# Designing a minibinder against a Luteococcus competence-like protein

The target is a competence-like protein from Luteococcus, possibly a single domain of it.

Target sequence: MRRSTVPALLVAGLSLTPLAATPAQAASTVKFTTWVADPRGADKNINAGYNSEYIVIKNTTRKAVTMTGWTVKDRGNKHTFTFPRGFVLKAGAQVTLHSGSGRNSATHVYFNLKSPGYVWNNTGGDDATLRRGSTVVAKCTYTKGGTKTC

Starting binder sequence: SSSSSFSRDFDRLQDAVWQHPNFNPDEVDDFVRDIEQGGAGGRAADADADEAVYAFLQRLYRRLQS

Here is the predicted structure of the unmutated complex.
Amino acid sequence: MRRSTVPALLVAGLSLTPLAATPAQAASTVKFTTWVADPRGADKNINAGYNSEYIVIKNTTRKAVTMTGWTVKDRGNKHTFTFPRGFVLKAGAQVTLHSGSGRNSATHVYFNLKSPGYVWNNTGGDDATLRRGSTVVAKCTYTKGGTKTC
Amino acid sequence: SSSSSFSRDFDRLQDAVWQHPNFNPDEVDDFVRDIEQGGAGGRAADADADEAVYAFLQRLYRRLQS
């Protein structure tokens, strides 16, 4: 007379709690916010026109971050902005990246393209990708020109 | 963010440091990365981390002025 009760396996006691890696963790990093990709009104082919096109980057973390060498690129990597050495973005602060030319400051930075012009495509949409080295920190996409909240 | 006085002072100080002809960005990068990585000053609250960076920039600026 054999009574074999298979003990409830127990391995069920090794509960892998679901990873808490949720969108909330992603939201506590450096990200894009406002994107003005198709400005209207002013003379489009002068520096003031180029600078009316911009994207805003926010540090949503609780720590200042040095952004030395971080890049912002458009779809197809046709245009690159590189953050200058020693650039610090405080906790909760924003910096505006303009498509035109200017002198970088704590709150405003510029593509300063060798051939001045717009960065973001109006037709067919575009991507903005923020990288720290090879690591994608943030991305935003639109399908047609205008103003987007990322 | 809503602490506009501190934020404005921080931004003005950073701009003044950047404009100094003897400014060396590596000193700033090294300090802030140490804070980011939980170095000697990085165990404080996040608000204290920004204040630590501000205090560092003040010391750097004073040195650059001398």

Nothing here was measured at the bench: the structures and all changes in binding are a model's predictions.

## The rim of the interface and the binder's second helix

What happens when the starting binder takes four mutations: serine 1 to glutamine, phenylalanine 10 to leucine, isoleucine 35 to valine and aspartate 46 to glutamate? Predicted affinity is lower, and the variant has no reliable bound structure. In the parent, the best design so far, Phe10 rests against target Lys90 and Asp46 against target Arg62 and Lys63, while Ser1 and Ile35 only graze the target. A smaller residue at 10 may cover Lys90 less well, but no single mutation can be blamed.

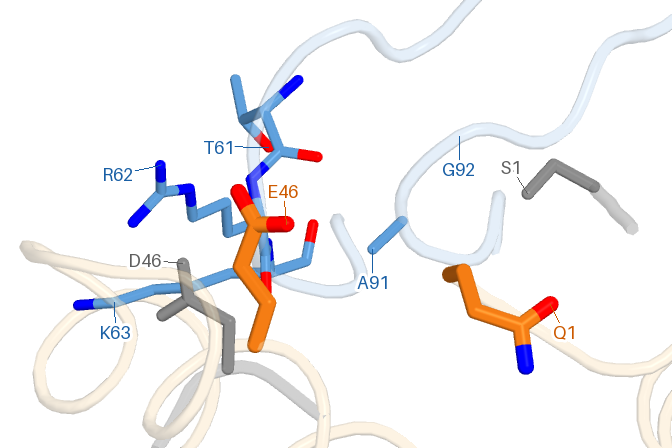
Aspartate 46 to glutamate and serine 1 to glutamine on the parent's pose, near target Arg62, Lys63 and Gly92, with old side chains gray, new ones orange and target residues blue. Each close-up shows one of several predicted models, with close polar atoms joined by dashes; the description keeps to bonds found in a majority of the models.

What does aspartate 46 to glutamate do alone? Predicted affinity is about the same, and the parent stays. The longer side chain leaves target Arg62 and only brushes Lys63, while binder Gln14 gains contact with target Val88. Keeping a negative charge near two basic residues may be enough at this loop position.

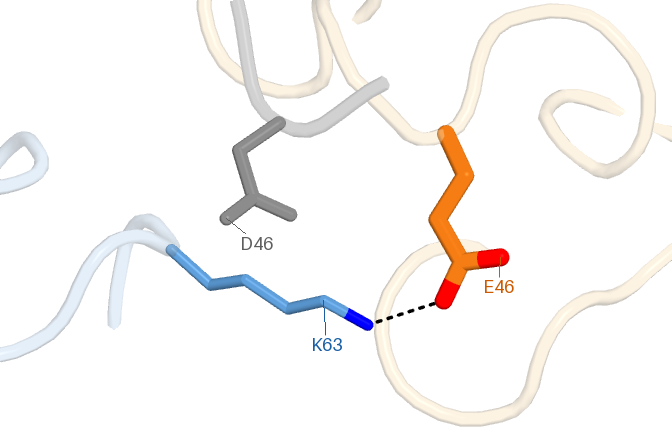
Aspartate 46 to glutamate beside target Lys63, with the old binder laid onto the new pose.

How does helix 2 respond to proline 25 to aspartate, valine 28 to isoleucine, arginine 33 to tyrosine and glutamate 36 to arginine? The variant has lower predicted affinity and cannot be placed with confidence. In the parent, Pro25 leans on target Arg85, and Glu36 lies against target Val65 and hydrogen-bonds to the backbone of Thr66. Val28 and Arg33 make little contact. Reversing the charge at 36 could break that bond, although this round does not separate the four mutations.

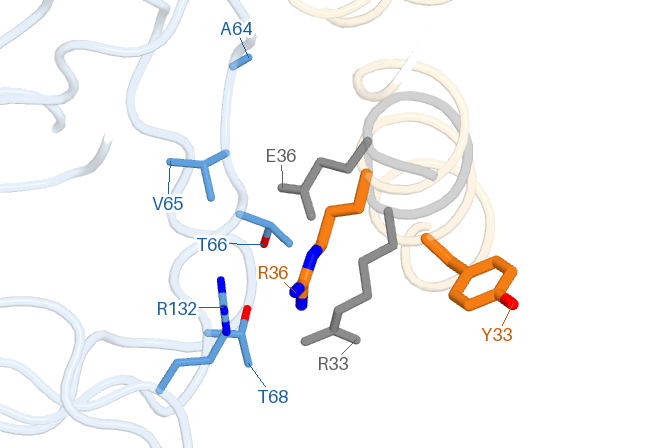
Glutamate 36 to arginine and arginine 33 to tyrosine on the parent's pose, near target Val65, Thr66, Thr68 and Arg132.

What follows from aspartate 29 to proline? Predicted affinity drops, leaving no dependable pose. Asp29 hydrogen-bonds to target Thr66 and Thr68 and to the backbone of Gly86. Proline's side chain can make none of these bonds, and its ring may also distort helix 2.

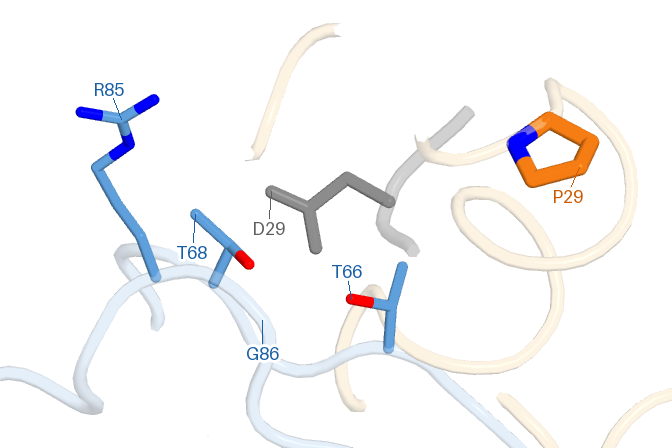
Aspartate 29 to proline on the parent's pose, near target Thr66, Thr68 and Gly86.

## The surface from target Ala64 to Lys90

What is the effect of valine 53 to arginine, in helix 3? Predicted affinity is lower, and the binding arrangement becomes uncertain. Val53 lightly touches target Ala64 and Val88, both nonpolar. A long, charged side chain probably fits poorly there, so even a residue with little contact can be constrained.

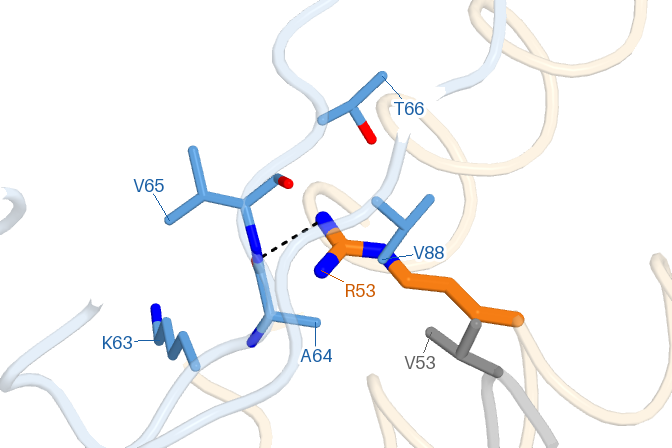
Valine 53 to arginine, near target Ala64, Val65 and Val88.

How does arginine 33 to lysine compare with the parent? It leaves predicted affinity essentially unchanged and is not kept. Arg33 has no consistent target contact, and lysine just reaches target Thr66. Binder Phe10 gains contact with target Val88, while Asp29 and Glu36 each lose a hydrogen bond to the target's backbone. Either basic residue seems acceptable at 33.

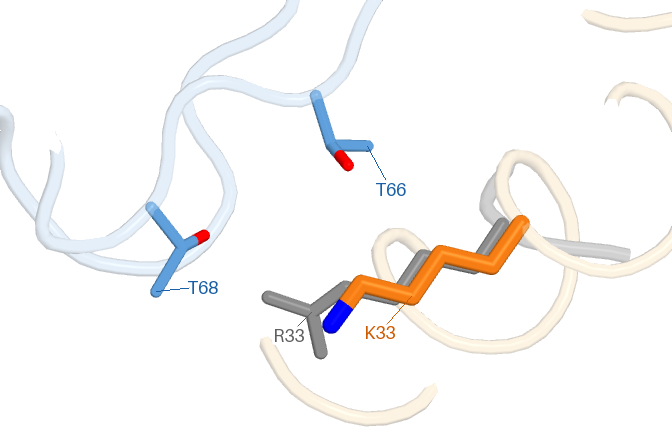
Arginine 33 to lysine, near target Thr66 and Thr68.

What about aspartate 11 to threonine, in helix 1? Predicted affinity is higher, and this variant becomes the parent. Asp11 forms a salt bridge with target Lys90 and lies against Ala106, whereas threonine only skims Ala106 and Thr107. Lys90 now pairs with binder Asp50 and touches binder Phe6. Gln14 settles against target Val88, though Asp29 loses its bond to target Gly86. Removing the charge at 11 may free Lys90 for better partners, so a salt bridge is not always worth preserving.

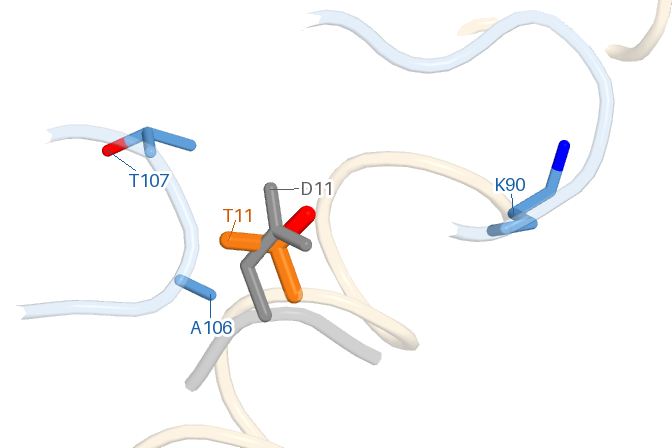
Aspartate 11 to threonine, near target Lys90, Ala106 and Thr107.

## Around target Gly86 and along the neighbouring loops

With Thr11 in place, what does aspartate 29 to glutamate do? Predicted affinity is much lower, with no convincing pose. Asp29 still hydrogen-bonds to target Thr66 and Thr68 in this parent. Glutamate carries the same charge but is one carbon longer, which suggests that these bonds depend on exact reach. The same substitution made little difference at position 46.

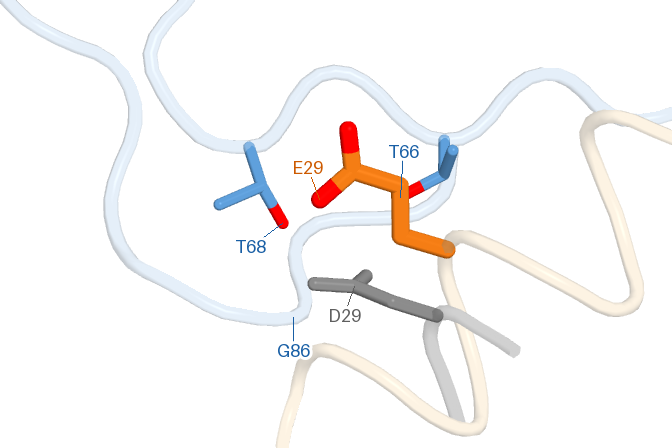
Aspartate 29 to glutamate, near target Thr66, Thr68 and Gly86.

What comes of phenylalanine 23 to tyrosine, in the loop before helix 2? Predicted affinity holds about level, so the parent is retained. Both rings sit at the fringe of target Arg85 and Gly86, and binder Asp29 recovers its bond to the Gly86 backbone. There appears to be room for a hydroxyl, but no clear use for it.

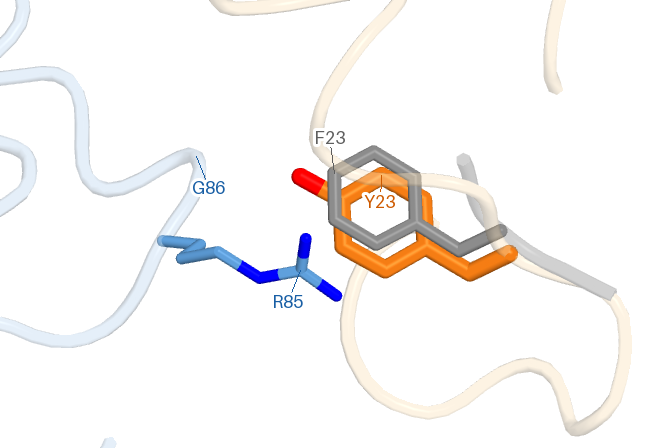
Phenylalanine 23 to tyrosine, beside target Arg85 and Gly86.

What happens with glutamine 14 to lysine, aspartate 15 to asparagine, aspartate 26 to glutamate and aspartate 46 to serine together? Predicted affinity falls sharply, and no trustworthy complex emerges. In the parent, Gln14 and Asp15 hydrogen-bond to the backbone of target Val88 and Ala106, respectively. Asp26 forms a salt bridge with target Arg85, and Asp46 now forms one with Arg62. The mutations alter all four polar contacts and make the binder more positive against a basic surface, so the cause may be shared.

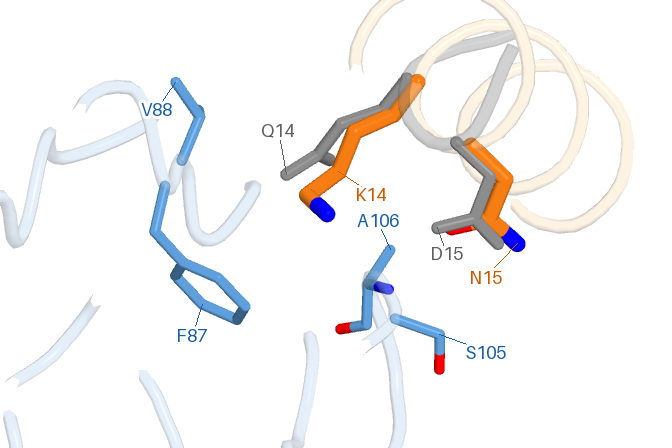
Glutamine 14 to lysine and aspartate 15 to asparagine on the parent's pose, near target Val88, Ser105 and Ala106.

And phenylalanine 23 to glutamate? Predicted affinity is far lower, and the pose is unresolved. Phe23's faint contacts with target Arg85 and Gly86 hardly explain so large a loss. Since tyrosine is tolerated, an aromatic ring may support the binder's own loop in a way that a charged side chain cannot.

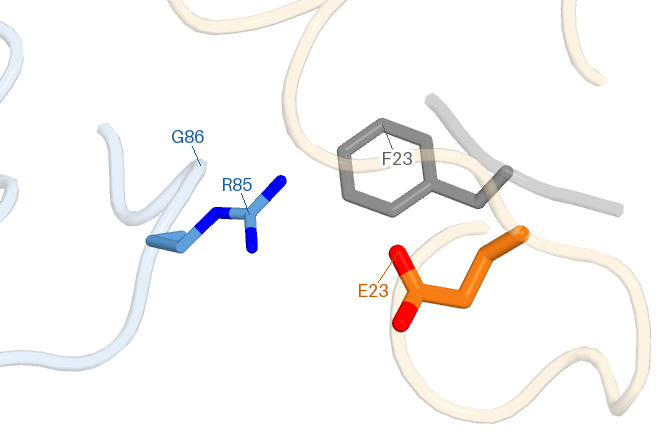
Phenylalanine 23 to glutamate, beside target Arg85 and Gly86.

How does the binder fare with aspartate 15 to valine, proline 25 to glutamine, glutamate 36 to leucine and aspartate 46 to tyrosine? It has much lower predicted affinity and no settled position on the target. Valine and leucine side chains cannot reproduce the hydrogen bonds that Asp15 and Glu36 make to the backbone of target Ala106 and Thr66. Tyrosine cannot form Asp46's salt bridge with target Arg62, and the proline ring against Arg85 is gone. Any of these could contribute.

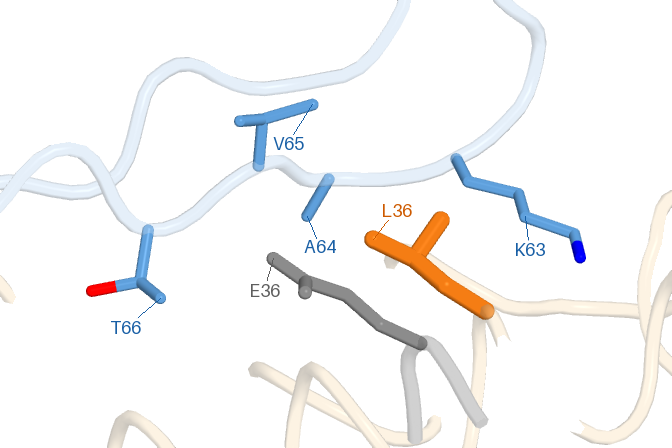
Glutamate 36 to leucine, near target Lys63, Ala64, Val65 and Thr66.

What results from serine 7 to aspartate, glutamine 19 to arginine, isoleucine 35 to valine and leucine 57 to arginine? Predicted affinity is far lower, without a credible pose. Ser7 hydrogen-bonds to target Lys90, Gln19 grazes Arg103 and Asn104, Ile35 grazes Lys63, and Leu57 has no regular target contact. Arg19 might repel target Arg103, and Arg57 might upset the binder's own packing, but neither is tested alone.

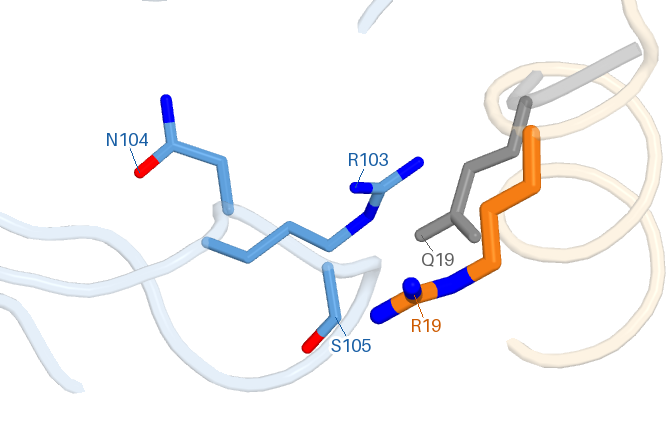
Glutamine 19 to arginine on the parent's pose, near target Arg103, Asn104 and Ser105.

## The target's Arg62 to Thr68 stretch and its surroundings

What does aspartate 46 to glutamine change? It gives lower predicted affinity. Glutamine still lies against target Arg62, but the salt bridge and the contact with Lys63 are lost. Glutamate, of similar size, was tolerated in the starting design, so the missing negative charge is the likelier cause.

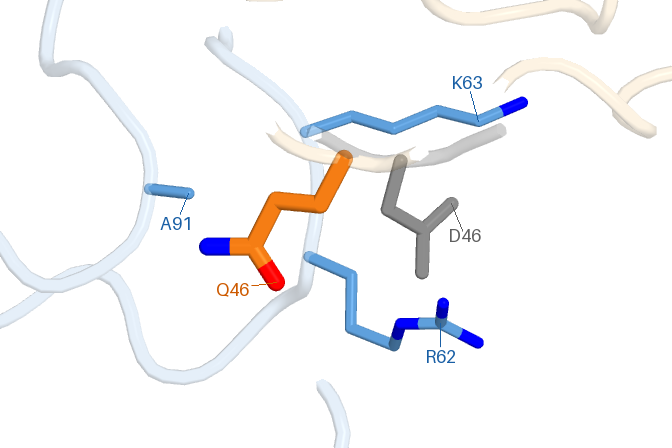
Aspartate 46 to glutamine, near target Arg62, Lys63 and Ala91.

What is the combined effect of phenylalanine 23 to glutamine, aspartate 26 to serine, aspartate 29 to tyrosine and isoleucine 35 to leucine? Predicted affinity drops steeply, and the complex is poorly defined. The variant gives up the ring at 23, the acid paired with target Arg85, and the short acid bonded to target Thr66 and Thr68. The result agrees with the single mutations at 23 and 29, without showing which matters more here.

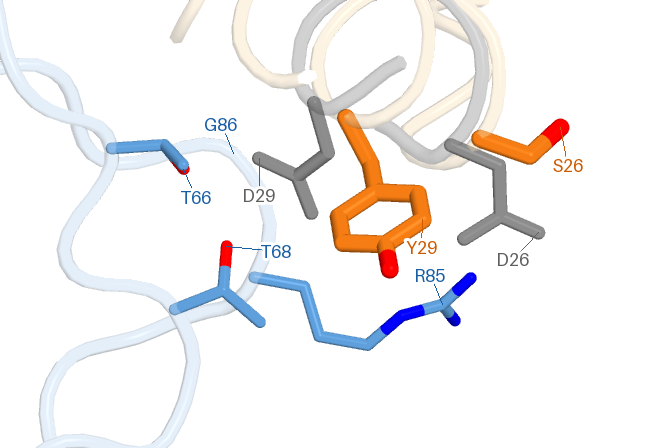
Aspartate 29 to tyrosine and aspartate 26 to serine on the parent's pose, near target Thr66, Thr68, Arg85 and Gly86.

How does aspartate 29 to histidine turn out? Predicted affinity is lower, and the binder's placement is doubtful. Histidine can form hydrogen bonds, but its bulkier ring probably cannot meet target Thr66 and Thr68 as aspartate does. Together with proline and glutamate, it points to a need for both short reach and hydrogen-bond acceptors.

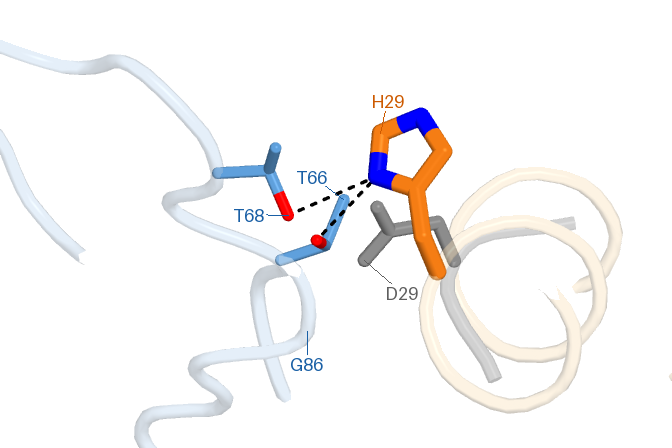
Aspartate 29 to histidine, near target Thr66, Thr68 and Gly86.

What happens with asparagine 24 to aspartate, valine 28 to leucine, alanine 49 to serine and aspartate 50 to asparagine? Predicted affinity is much higher, and the variant takes over as parent. Leu28 rests on target Val88, which valine only grazed. Ser49 lies against target Lys63 and bonds to the backbone of Ala64, previously Asp50's partner. Asn50 gives up the salt bridge with target Lys90 but stays against it, and also touches Ala91 and bonds to its backbone. Position 24 makes no lasting target contact in either form.

The gain comes despite losing the salt bridge from binder Asp46 to target Arg62, along with the packing of binder Phe6 on Lys90 and Gln14 on Val88. Closer nonpolar fit and an extra backbone hydrogen bond may outweigh these losses, but the credit belongs to the four mutations as a set.

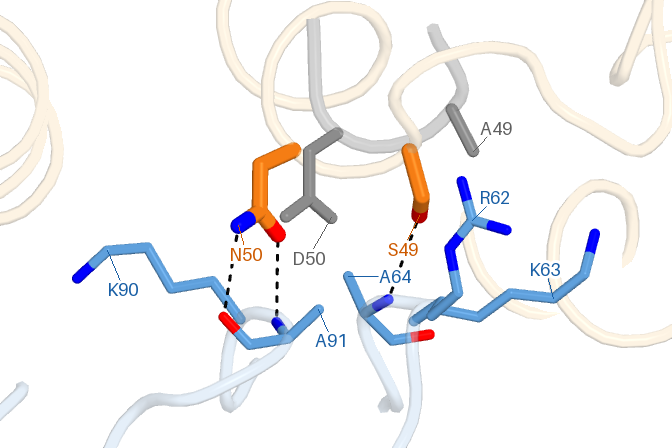
Aspartate 50 to asparagine and alanine 49 to serine, near target Lys63, Ala64, Lys90 and Ala91.

What follows from aspartate 15 to serine, glutamine 19 to histidine, phenylalanine 23 to glycine and arginine 33 to leucine? Predicted affinity is much lower, and the parent stands. Ser15 loses the bond to the backbone of target Ala106, His19 loses a light touch on Arg103, and Gly23 loses the packing on Gly86 that Phe23 makes in this parent. Binder Gln14 also slips off Ala106. Leu33 rests on target Thr66 as arginine did, so the trouble more likely lies in helix 1 and the following loop.

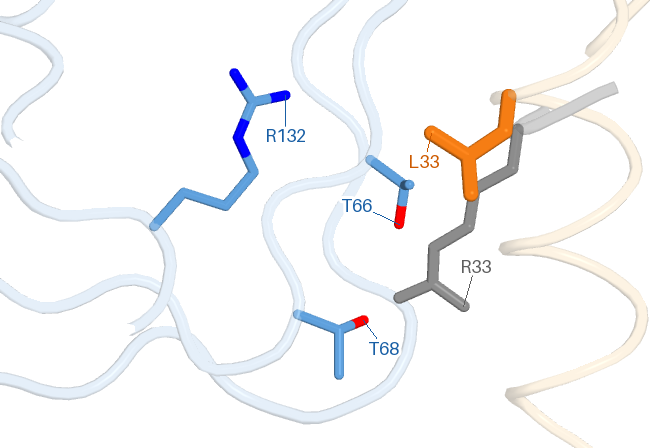
Arginine 33 to leucine, near target Thr66, Thr68 and Arg132.

## What this target wants from a binder

The best design overall carries aspartate 11 to threonine, asparagine 24 to aspartate, valine 28 to leucine, alanine 49 to serine and aspartate 50 to asparagine. Its predicted affinity is much higher than the starting binder's, and its interface is modelled with confidence.

Final binder sequence: SSSSSFSRDFTRLQDAVWQHPNFDPDELDDFVRDIEQGGAGGRAADADSNEAVYAFLQRLYRRLQS

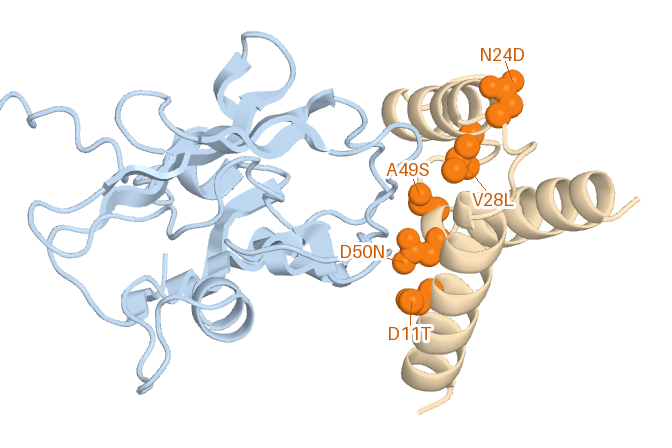
The whole final complex, with the target pale blue, the binder pale orange and side chains that differ from the start as orange spheres.

The predictions favor polar side chains that reach the target's loops precisely. Aspartate at binder position 29, bonded to target Thr66 and Thr68, is the clearest case. Binder Gln14, Asp15, Glu36, Ser49 and Asn50 bond to the backbone of target Val88, Ala106, Thr66, Ala64 and Ala91, respectively, though none was mutated alone.

They also favor nonpolar cover in the middle of the site, with binder Leu28 and Val32 on target Val88, Pro25 on Arg85, and an aromatic ring at 23 beside Gly86. Binder Trp18 lies against target Pro84, Phe87, Asn104 and Ser105 and bonds to the Arg85 backbone, but neither it nor Val32 was varied.

Charge is favored selectively. Binder Asp26 pairs with target Arg85 and Glu36 with Arg132, and an acid seems preferable at 46, although its salt bridge does not persist. Around target Lys90, the best design uses neutral residues: Ser7, Phe10, Thr11 and Asn50. The predictions argue against replacing Asp29, even with glutamate, putting glutamate at 23 or arginine at 53, and stripping several polar contacts at once.